# A nanobody against Peribacillus acylphosphatase

The starting design was a 119-residue nanobody set against a helix and a neighboring β-strand of an acylphosphatase from Peribacillus.

Target sequence: MIKRYIITITGSVQGVGYRSFTASAAVELGIRGNVHNNIDGSVQVIIETEETTYQSLLTKLMKGPPFSKVDKLDCRVEEASGEFHYILTRTP

Starting nanobody: QVKLQESGGGLVQPGGSLRLSCASSVPFSRIPISGWYRQAPGKQRELVAGIARDGRTYYADSVKGRFTISRDDAKNTVFLQMNSLTTEDTAVYYCNALVDLGLYTRLYWGQGTQVTVSS

Predicted structure:
């Protein structure tokens, strides 16, 4: 069953290639969604996928790229909207 | 409420071994991923090892071949076996876990256990 996952990652996660890392992981896993930098310094990842695929992405996000540091990770689960038609894209 | 408790730290000589434990107050069926991090004085916290519920593991390059992470779901505990220790392994070791709480998933940290490698 496809669900919507809204993930907020806080720490040393902007300016270290975190969005590119996330996009590469999503391509590998076939995950539709979006990743962007929030003004408060956090990174937000919004995806629609199956639970097992979501858990695989979480494993990669907790590791992150070199020089990143994950201090907090929060995820909210919602019903999927079907709005994402492409593999995860970065926005500025 | 979620609680993670580390144990097994202490003083050990170079070349020695220690086994760290991290007990969880919640069942491991609710923990898709957990791991060990460390922070040496004056340095930033760094990843040591991680383990997923499906058994997949990952390690920092500096500890590969010397450290082994494992989990025992019946005991709600994750372990870090540390062999061939050097003074550069001296740090406070923290466990963490992503915990599924139903409506949300959140990262939790333990309080830390000191490991000191010194002759």
């Amino acid at each position: 069953m496809i669900k919507r996952y809204i993930i907020t990652i806080t720490g040393s996660v902007q300016g270290v290639g975190y969005r590119s890392f996330t996009a590469s992981a999503a391509v590998e896993l076939g995950i539709r969604g979006n990743v962007h930098n929030n003004i408060d310094g956090s990174v937000q990842v919004i995806i629609e996928t199956e639970e097992t695929t979501y858990q695989s992405l979480l494993t990669k996000l907790m590791k992150g790229p070199p020089f990143s540091k994950v201090d907090k990770l929060d995820c909210r689960v919602e019903e999927a909207s079907g709005e994402f038609h492409y593999i995860l894209t970065r926005t500025p | 409420q979620v609680k993670l408790q580390e144990s097994g730290g202490g003083l050990v000589q170079p070349g020695g071994s220690l086994r760290l434990s991290c007990a969880s107050s919640v069942p491991f069926s609710r923990i898709p991923i957990s791991g060990w991090y460390r922070q040496a004085p004056g340095k930033q916290r760094e990843l040591v090892a991680g383990i997923a519920r499906d058994g997949r593991t990952y390690y920092a390059d500096s500890v590969k071949g010397r450290f082994t992470i494992s989990r025992d779901d019946a005991k709600n505990t994750v372990f870090l076996q540390m062999n061939s220790l050097t003074t550069e392994d001296t740090a406070v070791y923290y466990c963490n876990a992503l915990v599924d709480l139903g409506l949300y998933t959140r990262l939790y940290w333990g309080q830390g256990t000191q490991v000191t490698v010194s002759s």

Numbering runs sequentially along each chain, without an antibody scheme. Nothing was measured in the lab: the structures and outcomes were all computed.

The nanobody's CDR3 paired with the target strand, its Leu103, Thr105 and Leu107 making backbone hydrogen bonds to the target's Val77, Cys75 and Leu73. CDR1 and CDR2 lay against the helix, around Gln55 and Thr59. The nanobody's Arg45 and Arg106 formed salt bridges with the target's Asp71 and Asp74.

## CDR1 and the helix

The first design combined R30S and I33L. Arg30 had made no lasting contact with the target, while Ile33 rested on its Thr59. The result was a better predicted binder and became the working design. Ser30 stayed clear, but Leu33 reached the target's Met62 as well as Thr59, and the framework's Arg45 gained contacts with the target's Lys69 and Val70 backbone. Leucine branches farther from the backbone and may fit this hydrophobic patch better, though the two mutations were not separated.

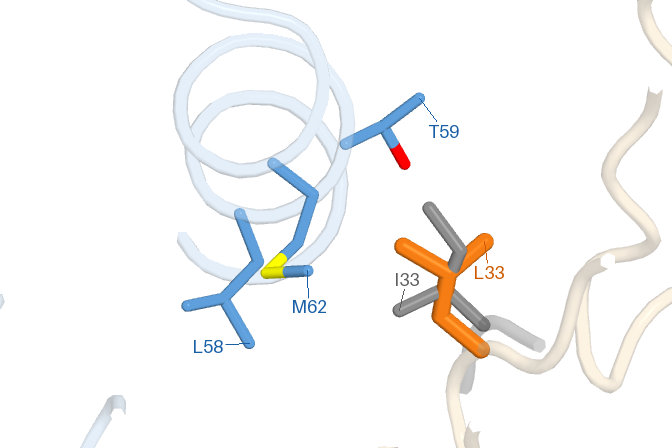
I33L beside the target's Leu58, Thr59 and Met62, with the old side chain gray, the new one orange and target residues blue. Here and below, any dashes link polar atoms that lie close in one sampled model; the discussion ignores those that don't recur across predictions.

## CDR3 along the strand

Y104L replaced a tyrosine that lay against the target's Arg76. This gave a better predicted binder, and the mutation was kept. Leu104 only grazed the target's Asp74, Cys75 and Arg76, so the contacts do not explain the gain.

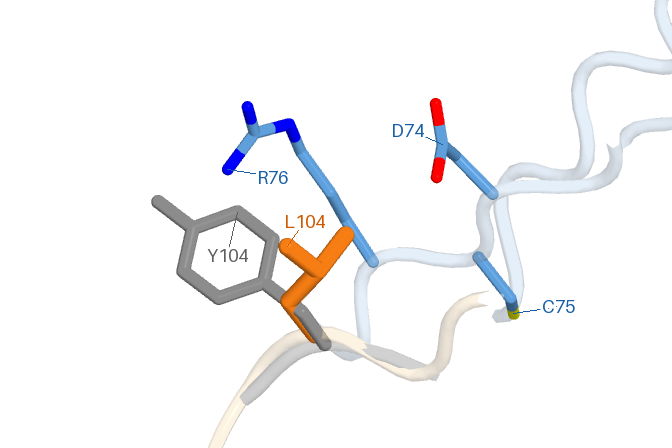
Y104L with the target's Asp74, Cys75 and Arg76.

L98M and L107N changed two leucines between helix and strand. Leu98 had touched the target's Leu58 and Leu73, and Leu107 its Met62, Lys72 and Leu73. The design was a far poorer predicted binder and was dropped. It could not be placed reliably on the target. A polar amide is probably ill suited to this greasy surface, although the methionine may share responsibility.

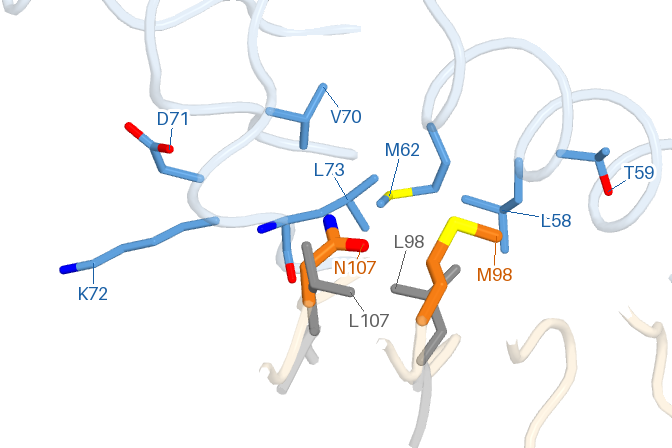
L107N and L98M, overlaid on the earlier design's pose, near the target's Leu58, Met62 and Leu73.

Next came L104I and T105I. Leu104 had only brushed the strand, and Thr105 was paired through its backbone with the target's Cys75. Together they made a poorer predicted binder, so the working design stood. Ile104 leaned on the target's Asp74, and Ile105 met Tyr54 while keeping the backbone pairing. Added packing was evidently not enough; losing the polar group at 105 may have cost more.

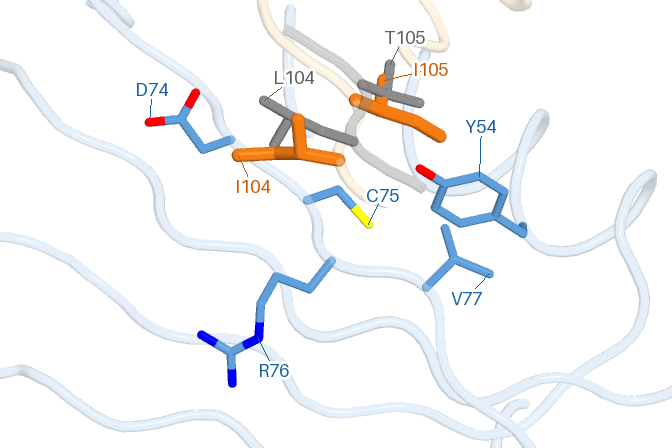
T105I and L104I with the target's Tyr54 and Asp74 to Val77.

T105G removed the side chain from the same threonine opposite the target's Cys75. Predicted binding was much poorer, and the mutation was discarded. No dependable pose emerged. Glycine can still make backbone hydrogen bonds, but its flexibility probably makes an extended strand harder to hold.

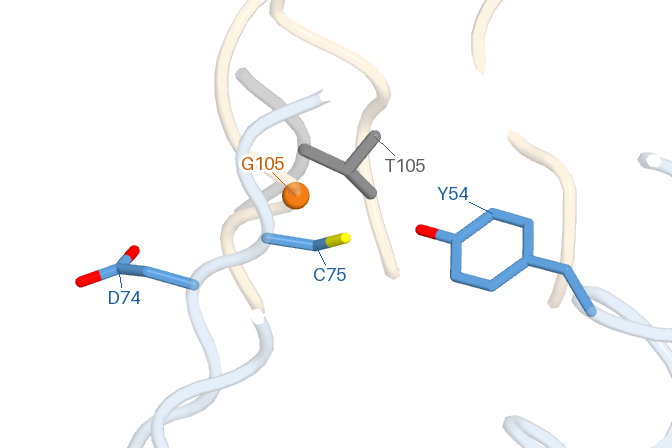
T105G, overlaid on the earlier design's pose, near the target's Tyr54, Asp74 and Cys75.

N96D was paired with L107I. Asn96 had just reached the target's Met62, which Leu107 covered along with Lys72 and Leu73. This was a far poorer predicted binder and went no further. With its placement uncertain, either a new charge beside Met62 or the different branching of isoleucine could have been the cause.

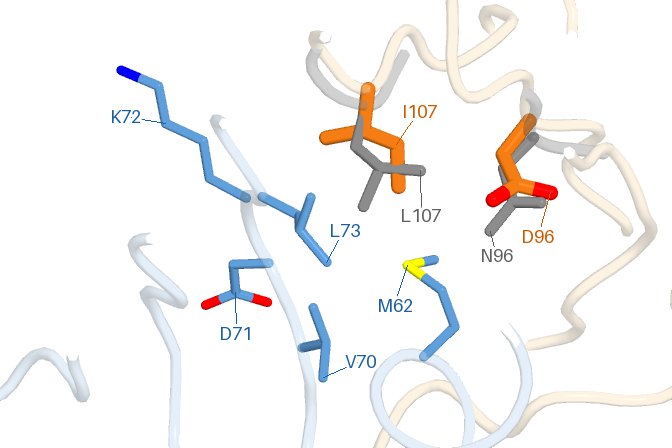
L107I and N96D with the target's Met62 and Val70 to Leu73.

## Both sides of the helix–strand groove

R56L and T105Q altered CDR2 and CDR3 at once. Arg56 had hydrogen-bonded to the target's Ser56, and Thr105 to the Cys75 backbone. A better predicted binder resulted, and both mutations entered the working design. Leu56 made only glancing contact with the target's Ser56 and Thr59. Gln105 kept the backbone pairing, lay against the target's Tyr54 and Val77, and hydrogen-bonded to Tyr54, while Leu33 picked up the target's Leu58. Glutamine's length and polar tip plausibly let it bridge strand and helix, though this design alone could not assign the credit.

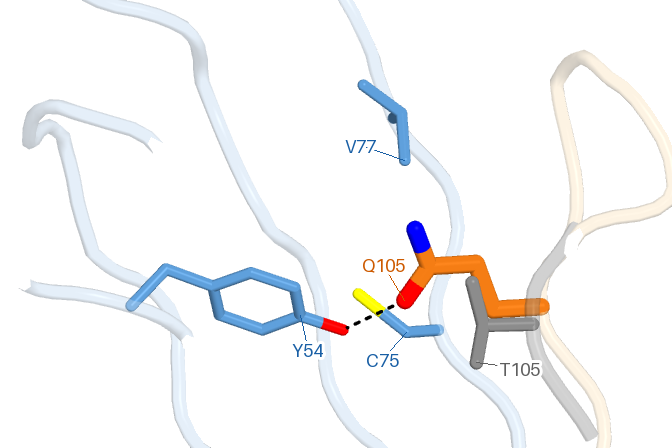
T105Q with the target's Tyr54, Cys75 and Val77.

L104A and L107F followed. In the working design, Leu104 now rested on the target's Asp74, and Leu107 still sat on Met62, Lys72 and Leu73. The pair produced a much poorer predicted binder and was set aside. The complex had no trustworthy pose. A phenyl ring may not fit where leucine did, and alanine would also give up packing on the strand.

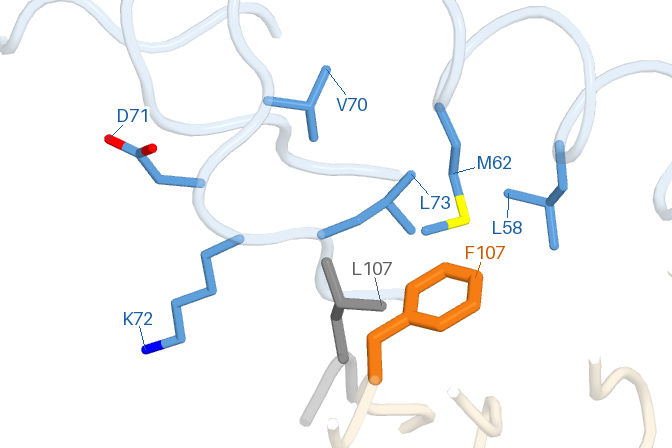
L107F near the target's Leu58, Met62 and Val70 to Leu73.

Another design joined R53K with L107Y. Arg53 by now formed a salt bridge with the target's Glu51, and Leu107 held its usual contacts around Leu73. It proved a far poorer predicted binder and was not kept. No reliable arrangement was found. Since lysine preserves the charge, the bulky tyrosine seems the likelier cause.

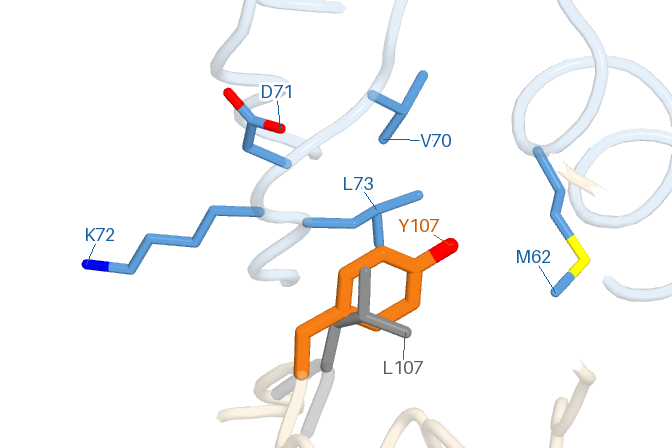
L107Y with the target's Met62 and Val70 to Leu73.

## CDR1 and CDR2 on the helix face

P32V replaced a proline in faint contact with the target's Gln55. The design was a better predicted binder and took over as the working design. Val32 lightly touched both Gln55 and Leu58. So small a change in contact explains little, but releasing proline's backbone constraint may have helped CDR1 settle.

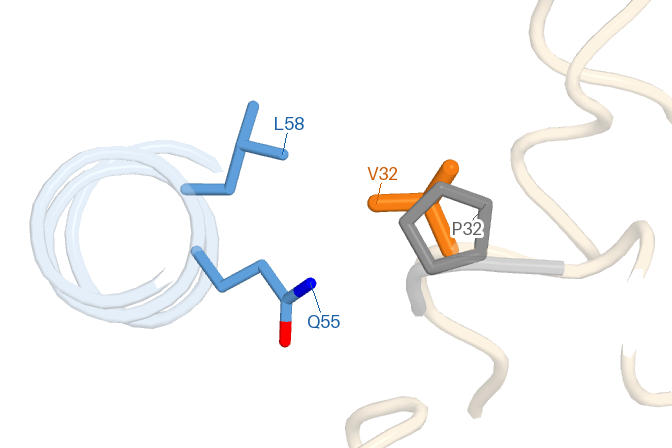
P32V beside the target's Gln55 and Leu58.

L56R and Y58N were then tried together. Leu56 had skimmed the target's Ser56 and Thr59, and Tyr58 had lain on Thr59. Predicted binding was about the same, and neither was adopted. Arg56 hydrogen-bonded to the target's Ser56 and Thr52 backbone, and Asn58 still met Thr59. Such bonds may gain little where water competes for them.

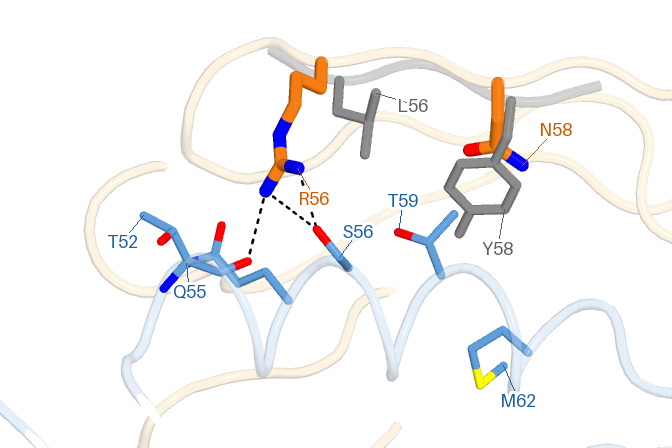
L56R and Y58N with the target's Thr52, Gln55, Ser56, Thr59 and Met62.

L56R was also made alone, replacing the leucine that skimmed the target's Ser56 and Thr59. It was neither a clearly better nor a poorer predicted binder, so leucine stayed. Arg56 lay against Ser56 and hydrogen-bonded to it. This indifference suggests that Gln105 had supplied the earlier gain from R56L and T105Q.

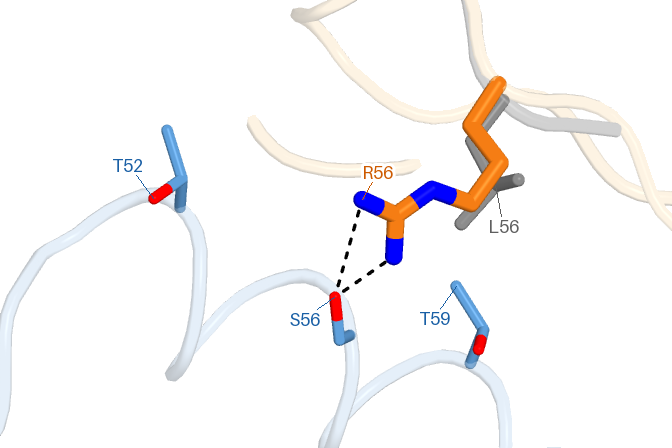
L56R near the target's Thr52, Ser56 and Thr59.

## The groove and the CDR2 rim

Q105K and L107M changed the glutamine touching the target's Tyr54 and Val77 and the leucine touching its Met62, Lys72 and Leu73. They yielded a far poorer predicted binder and were dropped. The pose was unreliable. Lysine may not replace the amide's interaction with Tyr54, and flexible methionine may pack less snugly than leucine.

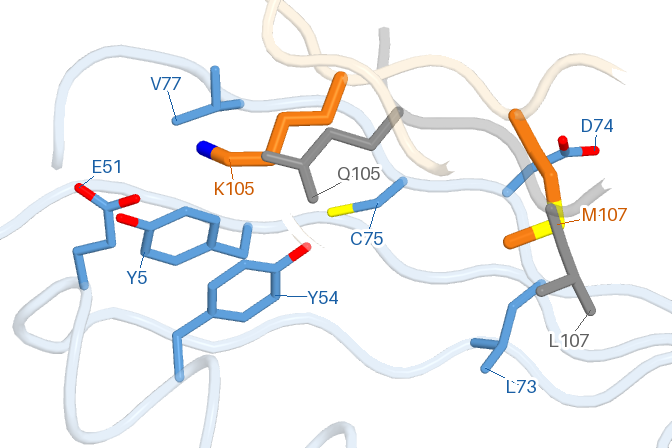
Q105K and L107M with the target's Tyr5, Glu51, Tyr54, Leu73 to Cys75, and Val77.

R53D, L56W, Y58S and L103E came as a set. Arg53 had paired with the target's Glu51, Leu56 had brushed Ser56 and Thr59, Tyr58 had rested on Thr59, and Leu103 had bonded to the Val77 backbone. The outcome was a much poorer predicted binder, leaving the working design unchanged. It had no convincing placement. Aspartate facing Glu51 would turn attraction into repulsion, but any of the four could have contributed.

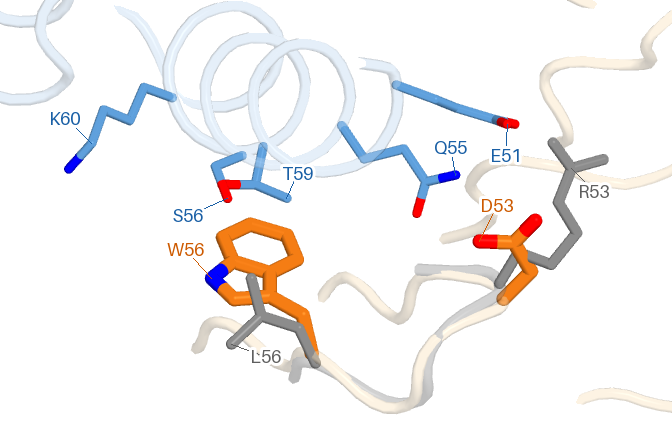
L56W and R53D, overlaid on the earlier design's pose, near the target's Glu51, Gln55, Ser56, Thr59 and Lys60.

Y58N by itself removed the ring lying on the target's Thr59. This made a comparable predicted binder, and tyrosine was retained. Asn58 kept that contact, and Val32 settled onto the target's Gln55. The aromatic ring appeared dispensable here.

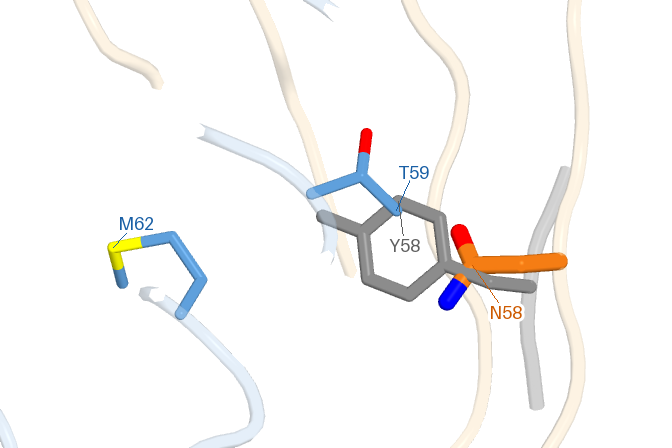
Y58N beside the target's Thr59 and Met62.

F28L, A52V, L56R and L98I spanned all three CDRs. Phe28 had no persistent target contact, Ala52 grazed the target's Gln55, Leu56 grazed Ser56 and Thr59, and Leu98 touched Leu58 and Leu73. The combination was a better predicted binder, and all four were kept. Leu28 remained clear of the target, Val52 packed against Gln55, Arg56 bonded to Ser56 and the Thr52 backbone, and Ile98 added Met62 to its contacts. Elsewhere, the nanobody's Val32 and Leu33 gained packing on Gln55 and Thr59, and its Tyr37 bonded to the Met62 backbone. Fuller packing along the helix is a plausible reason, though no single mutation can be credited.

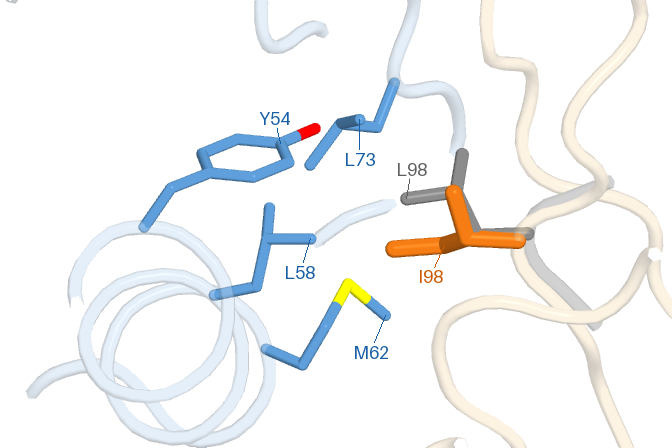
L98I with the target's Tyr54, Leu58, Met62 and Leu73.

## The whole interface

That design was the best overall, a far better predicted binder than the start, with a confidently modelled interface. It carried F28L, R30S, P32V, I33L, A52V, L98I, Y104L and T105Q, with position 56 back at arginine.

Final nanobody: QVKLQESGGGLVQPGGSLRLSCASSVPLSSIVLSGWYRQAPGKQRELVAGIVRDGRTYYADSVKGRFTISRDDAKNTVFLQMNSLTTEDTAVYYCNAIVDLGLLQRLYWGQGTQVTVSS

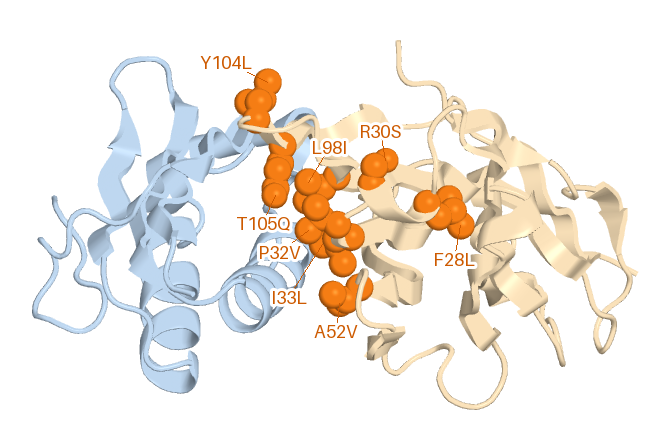
The final complex, with the target pale blue, the nanobody pale orange and side chains that differ from the start as orange spheres.

The predictions favored a CDR3 paired with the target's Leu73, Cys75 and Val77, and aliphatic side chains at nanobody positions 33, 98 and 107 covering the target's Leu58, Met62 and Leu73. Leucine was the safe choice at 107: every design replacing it fared far worse, although each carried a second mutation. At 105 they favored glutamine reaching the target's Tyr54, and at 104 leucine over tyrosine. Valines at 32 and 52 suited the surface around the target's Gln55, while positions 56 and 58 tolerated some variation.

The best design also kept Arg53, Arg45 and Arg106 opposite the target's Glu51, Asp71 and Asp74. The predictions argued against glycine at 105 and, less directly, against polar or aromatic residues at 107 and a negative charge facing Glu51.